Mutations in a minibinder against a Roseibium immunoglobulin-like domain protein

The target was the bacterial spore germination immunoglobulin-like domain-containing protein from Roseibium.

Target sequence: MTAGFIRRRVAAGSVLAMCAVFPHWAAADPAAPTVPAPAPALVESFSQLDAAWASAPLAFTAADFAQAPARGFGKYQPRGSAVFAPGETMTVYVQPVGYGFTSSDAGLSYDIQASYRLIMPSGQVLAAEDKFASIQGTSRSEDRQAFTSMTFTFEGLPEGAYSLETTFTDAASGKQGIITLPFEIKAAK

Starting binder: MEEIIKETEFEFDGKLIKIKEGEDHVTFTVKNENGSVSITLYENSFLSREEMIRRFLKVLGIEEEE

Modelled complex:
């Protein structure tokens, strides 16, 4: 009457007897780790998120002028104004979502390439750079907290209205997302 | 206060490229006649400064795949 217990060394597939049997050797049975399992409802929500993330376009949960470059995800202060002095440094903080991952021995990596265009209301492009950098990361897990700060300086811009267009291309999936931030150059006085 | 360990500057395809290495980060700057943009990447256990620089140069088309 011992039917309730499973003692498979290879306890494969259907039990948490993880990994881990190093048989025989081991002399005594090795102590199993004690790790609480996540609630089933939480696991299901992660699965739904995985599917939604993979099927979503490349988009952004934050895209804003910031007071300074961020040193971490979400660690920035909004500038609160899109009015800049001539030659003033312009910092943009972005948080992309929906990017893909590539797998290797090092882990799961993302790579989101960035381009920019400085545009007048007429549509004339005053400055541009294609693929000037990329947002990259590698982790043992799918790191869904990609972010970057981009710092722009445009010399000799007259007072007036402009748009800063930044285009992001996800290398893994080919998804593309475009941010357009209108701003104004105005003398400090 | 930033500490710069190494700074490399060169021209490529009409652009001025700057690579400023700090203790745990690297700042890349691409400057052309009309503007300049910089991005800073921080080192971690999976991505060294050397690898970050290699990938940046590759993105710019300065180095071919190895």
């Amino acid at each position: 009457m011992t039917a309730g217990f499973i003692r498979r060394r290879v306890a494969a597939g259907s039990v948490l007897a993880m990994c881990a049997v190093f048989p025989h050797w081991a002399a005594a049975d090795p102590a199993a780790p004690t790790v609480p399992a996540p609630a089933p409802a939480l696991v299901e929500s992660f699965s739904q998120l995985d599917a939604a993330w993979a099927s979503a376009p490349l988009a952004f949960t934050a895209a804003d002028f910031a007071q300074a470059p961020a040193r971490g995800f979400g660690k920035y202060q909004p500038r609160g104004s899109a009015v800049f002095a001539p030659g003033e440094t312009m910092t943009v903080y972005v948080q992309p979502v929906g990017y893909g991952f590539t797998s290797s021995d090092a882990g799961l990596s993302y790579d989101i390439q960035a381009s920019y265009r400085l545009i007048m209301p007429s549509g004339q492009v005053l400055a541009a750079e294609d693929k000037f950098a990329s947002i990259q990361g590698t982790s043992r897990s799918e790191d869904r907290q990609a972010f970057t700060s981009m710092t722009f300086t445009f010399e000799g811009l007259p007072e007036g209205a402009y748009s800063l267009e930044t285009t992001f291309t996800d290398a893994a999936s080919g998804k593309q997302g475009i941010i357009t931030l209108p701003f104004e150059i105005k003398a400090a006085k | 206060m930033e500490e710069i360990i190494k700074e490399t500057e060169f021209e490529f395809d009409g652009k001025l490229i700057k690579i400023k290495e700090g203790e745990d980060h690297v700042t890349f700057t691409v400057k052309n006649e009309n503007g300049s943009v910089s991005i800073t990447l921080y080192e971690n256990s999976f991505l060294s400064r050397e690898e970050m620089i290699r990938r940046f140069l590759k993105v710019l088309g300065i180095e071919e795949e190895e």

All structures and binding outcomes here were predicted by computer, and none was measured.

Round 1. Arg55→Glu, in the binder's helix, left predicted binding essentially unchanged. Both side chains lay against target Gln136 and hydrogen-bonded to it, suggesting that this neutral amide could accept a partner of either charge. The starting design remained the template, the best design so far and the basis for the next mutation.

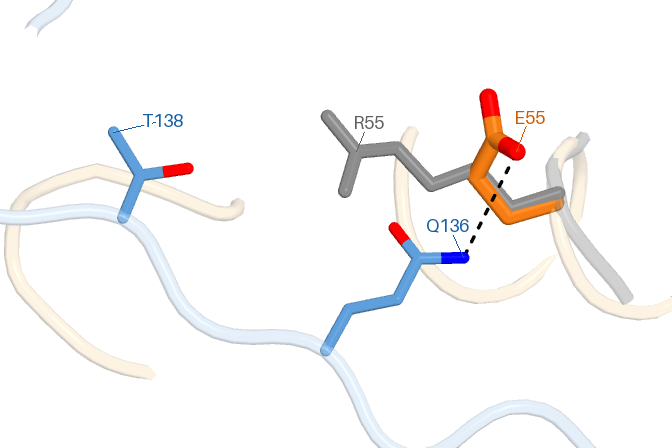
Arg55→Glu near target Gln136 and Thr138, with the old side chain in gray, the new one in orange and target residues in blue. Each close-up shows one of several predicted models, with close polar atoms joined by dashes; the text follows the consensus of the predictions, so the two can differ.

Round 2. Leu41→Gln, in the binder's fourth strand, produced a large predicted gain. Leucine had only grazed target Ser134, whereas glutamine hydrogen-bonded to its backbone. The amide probably satisfied a polar group on the target strand that a hydrocarbon side chain could not. This variant became the template.

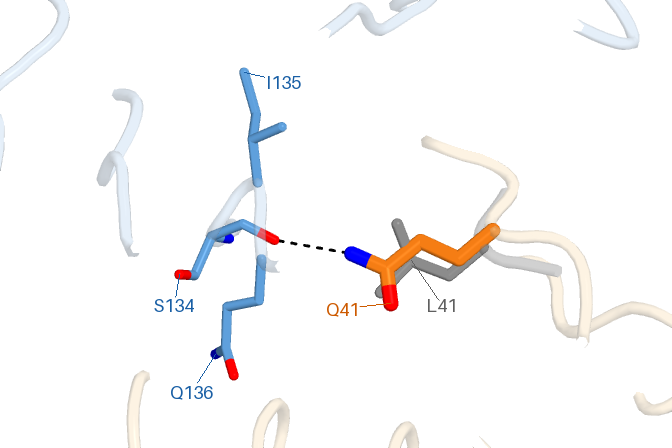
Leu41→Gln beside target Ser134, Ile135 and Gln136.

Round 3. The helix mutations Met52→Phe and Leu60→Gln together caused a large predicted loss. Met52 had made no consistent target contact, while Leu60 had rested on target Phe132. The variant could not be placed reliably on the target. Removing a hydrophobic partner of Phe132 or crowding the binder's own fold could have been responsible, and neither mutation was kept.

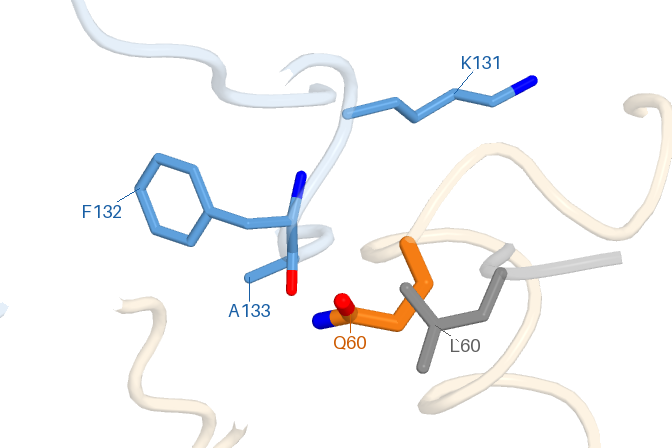
Leu60→Gln near target Lys131, Phe132 and Ala133, with the variant superimposed on the template's pose.

Round 4. With Lys15→Glu in the second strand and Asp24→His in a loop, the predicted loss was large. Binder Lys15 had formed a salt bridge with target Glu129, and its replacement put two negative charges close together. Asp24 had paired with target Arg71, but histidine found no lasting partner. Both electrostatic changes looked unfavorable, although their effects could not be separated. The template was retained.

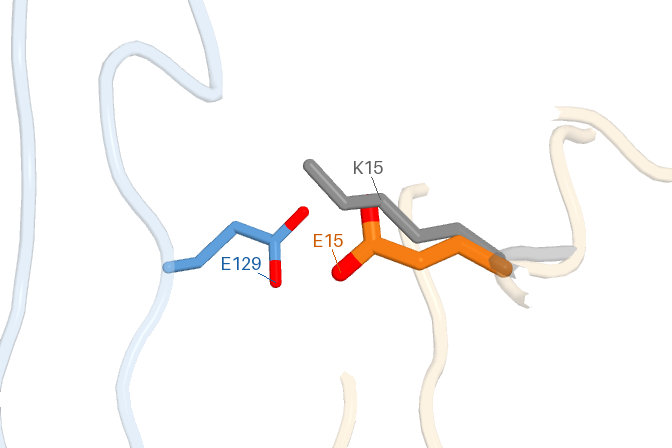
Lys15→Glu beside target Glu129.

Round 5. Thr40→Gln, in the fourth strand, led to a large predicted loss and was discarded. Threonine had only brushed target Ser149, and the variant had no dependable modelled position on the target. So faint a contact did not explain the result. The β-branched threonine may have helped the binder strand hold its shape.

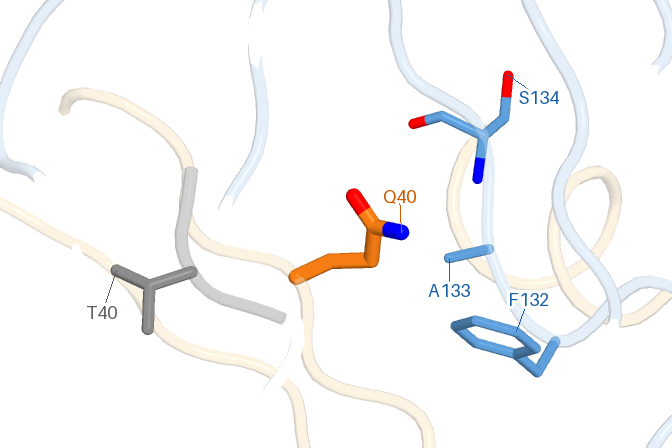
Thr40→Gln, with the variant overlaid on the template's pose, near target Phe132, Ala133 and Ser134.

Round 6. Combining Asn34→Ala in a loop with Ile39→Tyr in the fourth strand gave a predicted gain. Alanine preserved the loop's contact with target Ala127. Isoleucine had lain against target Ala133, whereas tyrosine spanned Phe132, Ala133 and Ser134 and hydrogen-bonded to the Ser134 backbone. Binder Gln41 shifted its bond from that backbone to the backbone of target Gln136, and binder Arg55 lost its own bond to Gln136. Tyrosine's broader contact was a plausible cause, but this round did not isolate it. Both mutations entered the template.

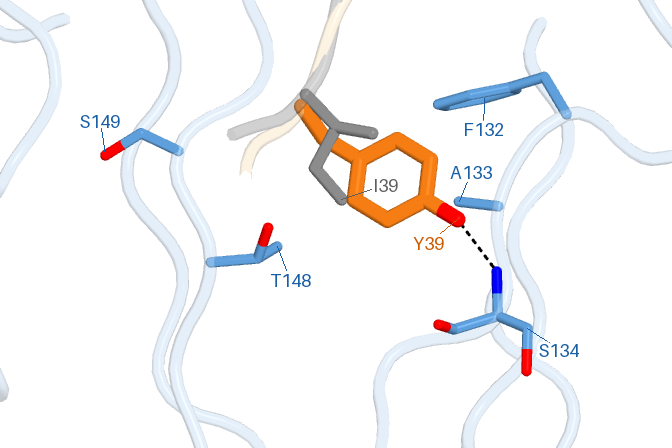
Ile39→Tyr among target Phe132, Ala133, Ser134, Thr148 and Ser149.

Round 7. Tyr39→Phe, which removed only the hydroxyl, resulted in a predicted loss. The ring still met target Phe132 and Ala133, but the hydrogen bond to the Ser134 backbone was gone. Binder Gln41 moved back from target Gln136 to Ser134. The hydroxyl therefore appeared to matter, perhaps because it let positions 39 and 41 bond to separate points on the target strand. Tyrosine stayed.

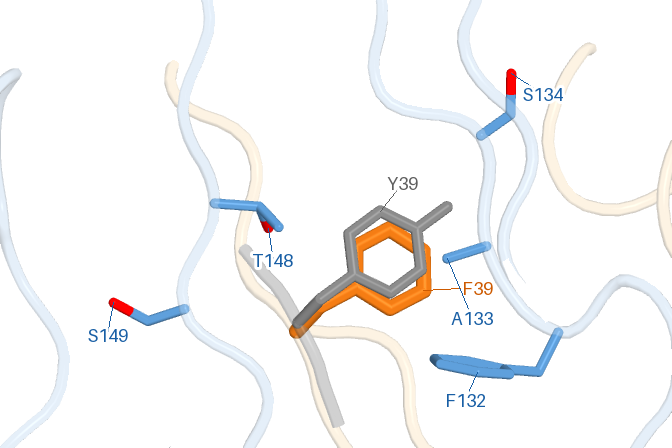
Tyr39→Phe among target Phe132, Ala133, Ser134, Thr148 and Ser149.

Round 8. Predicted binding held steady after Tyr42→Trp in the fourth strand. Both rings lay against target Arg71, a common pairing of aromatic and cationic groups, and tryptophan also reached target Phe147. Contacts with target Gln136 increased, while binder Arg55 lost a salt bridge to target Asp111. These changes may have offset one another, and the template was left as it was.

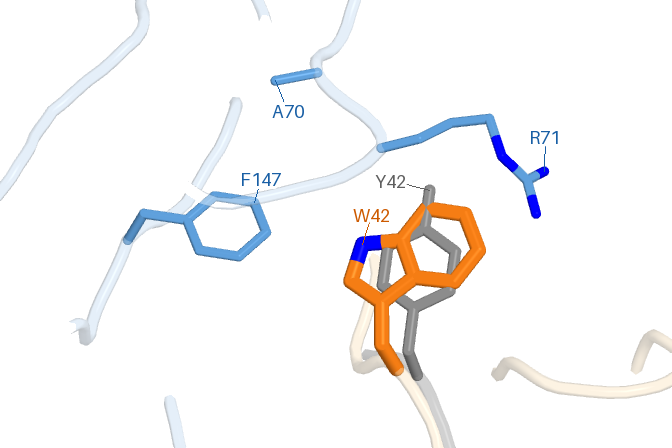
Tyr42→Trp near target Ala70, Arg71 and Phe147.

Round 9. Val30→Lys, in the third strand, brought a predicted loss. Like valine, lysine contacted target Glu129 and Phe132, and it added a salt bridge to Glu129 and a hydrogen bond to the target's Asp130 backbone. However, binder Tyr39 lost contact with Phe132. A long, polar side chain may have disturbed the packing around that ring at a cost the new bonds did not repay. Valine was kept.

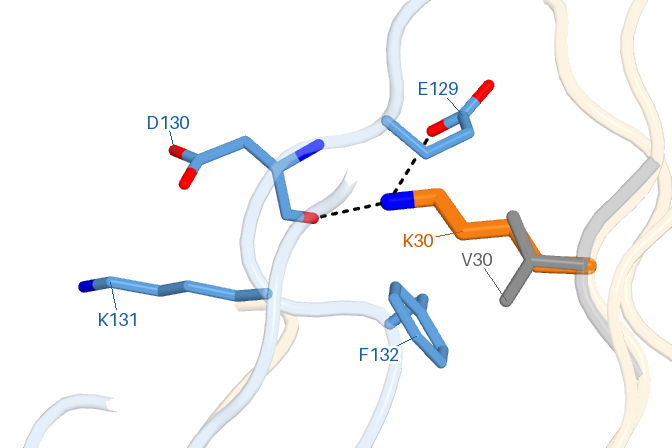
Val30→Lys beside target Glu129, Asp130, Lys131 and Phe132.

Round 10. Ser36→Thr in the fourth strand and Val59→Asn in the helix jointly gave a predicted loss. Position 36 kept its backbone-to-backbone hydrogen bond with target Thr153. Val59 had sat against target Gln113, Lys131 and Ser134, which asparagine only skimmed, and binder Val30 lost contact with target Phe132. Looser packing by the polar asparagine was the likelier explanation, though threonine could not be excluded. Neither was carried forward.

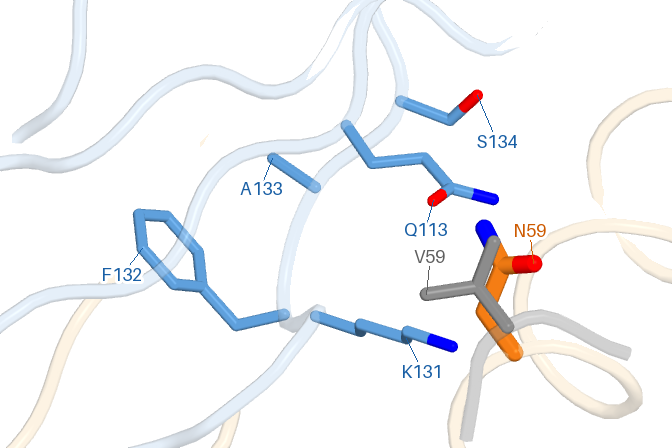
Val59→Asn near target Gln113, Lys131, Phe132, Ala133 and Ser134.

Round 11. Glu33→Gln, in a binder loop, made no appreciable difference to predicted binding. Neither residue contacted the target consistently, so the negative charge seemed dispensable. Binder Arg55 exchanged its salt bridge with target Asp111 for a hydrogen bond to Gln136, at no evident cost. The template was unchanged.

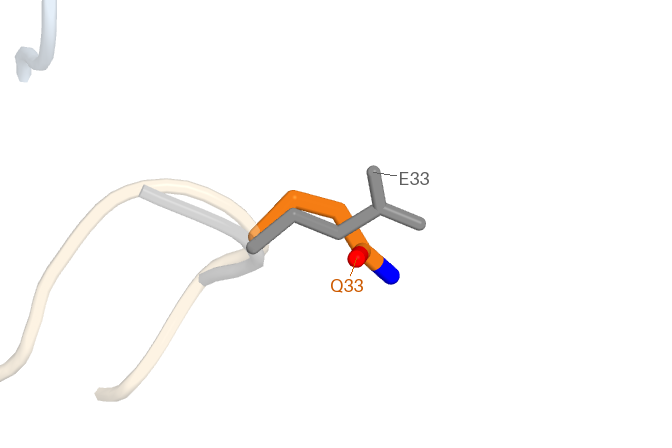
Glu33→Gln, with no target residue close enough to be drawn.

Round 12. Phe56→His, in the helix, incurred a predicted loss and was not adopted. Both rings made only light contact with target Phe132, so direct contacts offered little explanation. The more polar histidine may have fitted poorly in the hydrophobic cluster where the helix met that residue.

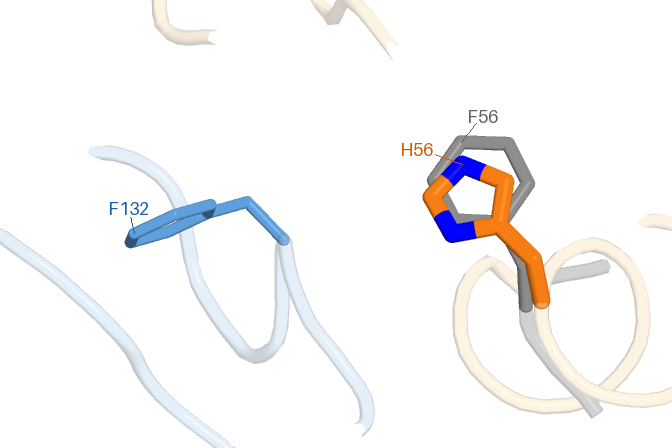
Phe56→His near target Phe132.

Round 13. Glu33→Arg was neutral for predicted binding. Arginine, like glutamate and glutamine, had no stable target contact. Negative, uncharged and positive side chains thus performed alike, as expected for a loop position outside the interface. The template kept glutamate.

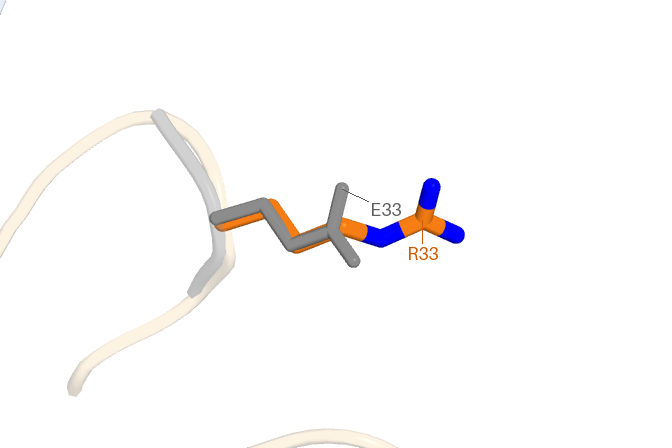
Glu33→Arg, with no target residue within drawing range.

Round 14. Val30→His produced a large predicted loss. Histidine maintained valine's contacts with target Glu129 and Phe132 and added a hydrogen bond to the Phe132 backbone. As with lysine, extra polar bonding accompanied a poorer result, suggesting that this site suited a compact, nonpolar side chain. Valine again stayed.

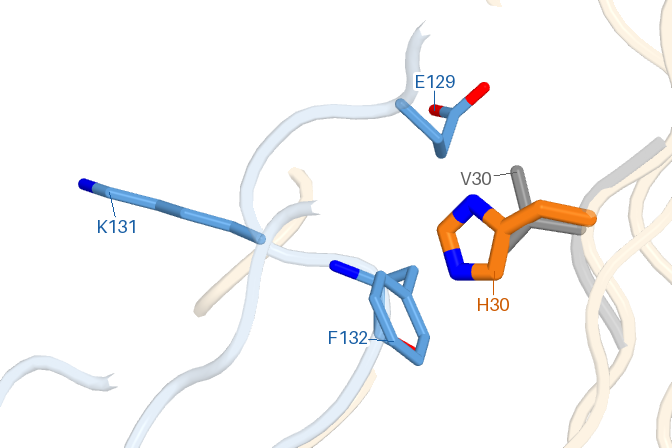
Val30→His beside target Glu129, Lys131 and Phe132.

Round 15. Arg55→Ser, in the helix, yielded a predicted gain. Arginine had formed a salt bridge with target Asp111 and lain against Gln136, whereas serine simply hydrogen-bonded to Gln136. That bond alone was unlikely to be the cause, since arginine and glutamate had also made it in other designs. The shorter side chain may have fitted more easily beside the target strand. The mutation was kept.

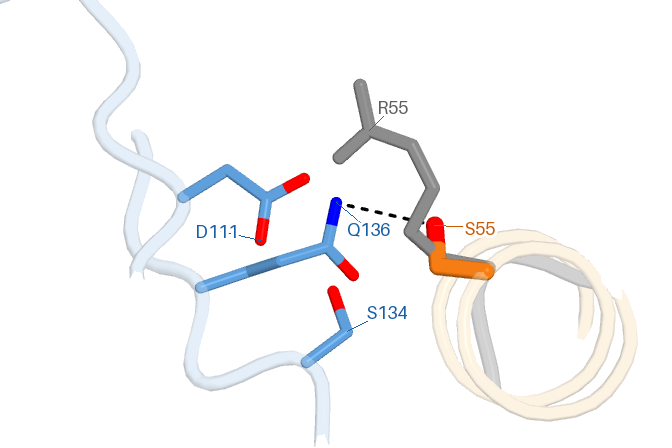
Arg55→Ser near target Asp111, Ser134 and Gln136.

The round 15 variant was the best design overall. It carried Asn34→Ala, Ile39→Tyr, Leu41→Gln and Arg55→Ser, and showed a large predicted gain over the start, with a confidently modelled interface.

Final binder: MEEIIKETEFEFDGKLIKIKEGEDHVTFTVKNEAGSVSYTQYENSFLSREEMIRSFLKVLGIEEEE

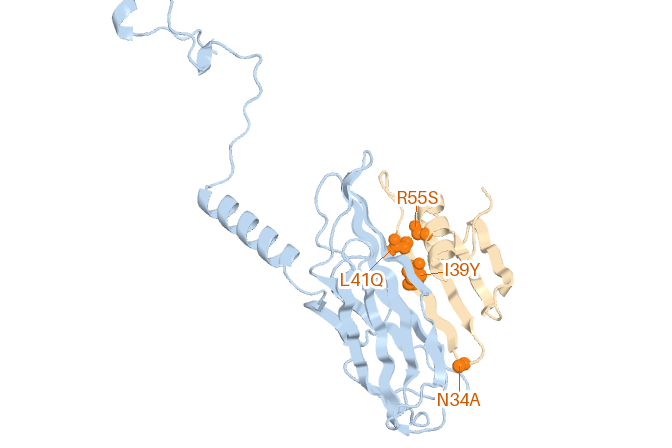
The final complex, with the target in pale blue, the binder in pale orange and side chains that differ from the start as orange spheres.

The predictions favored a binder whose fourth strand paired with the target, with Ser36 and Ser38 bonding through their backbones to target Thr153 and Thr151. They also favored side chains able to hydrogen-bond to the target backbone at Ser134 and Gln136, namely tyrosine at binder position 39 and glutamine at 41. A small polar residue was preferred at 55, while either tyrosine or tryptophan at 42 served against target Arg71.

Around target Phe132, the preferred design kept the hydrophobic Val30, Val37, Phe56 and Val59, with Lys15 and Asn32 nearby engaging target Glu129. The predictions argued against larger polar residues at binder position 30, even when they added bonds, and against histidine at 56, glutamine at 40 or removal of the Tyr39 hydroxyl. Paired mutations suggested, less firmly, avoiding polar residues at 59 and 60 and a negative charge facing Glu129.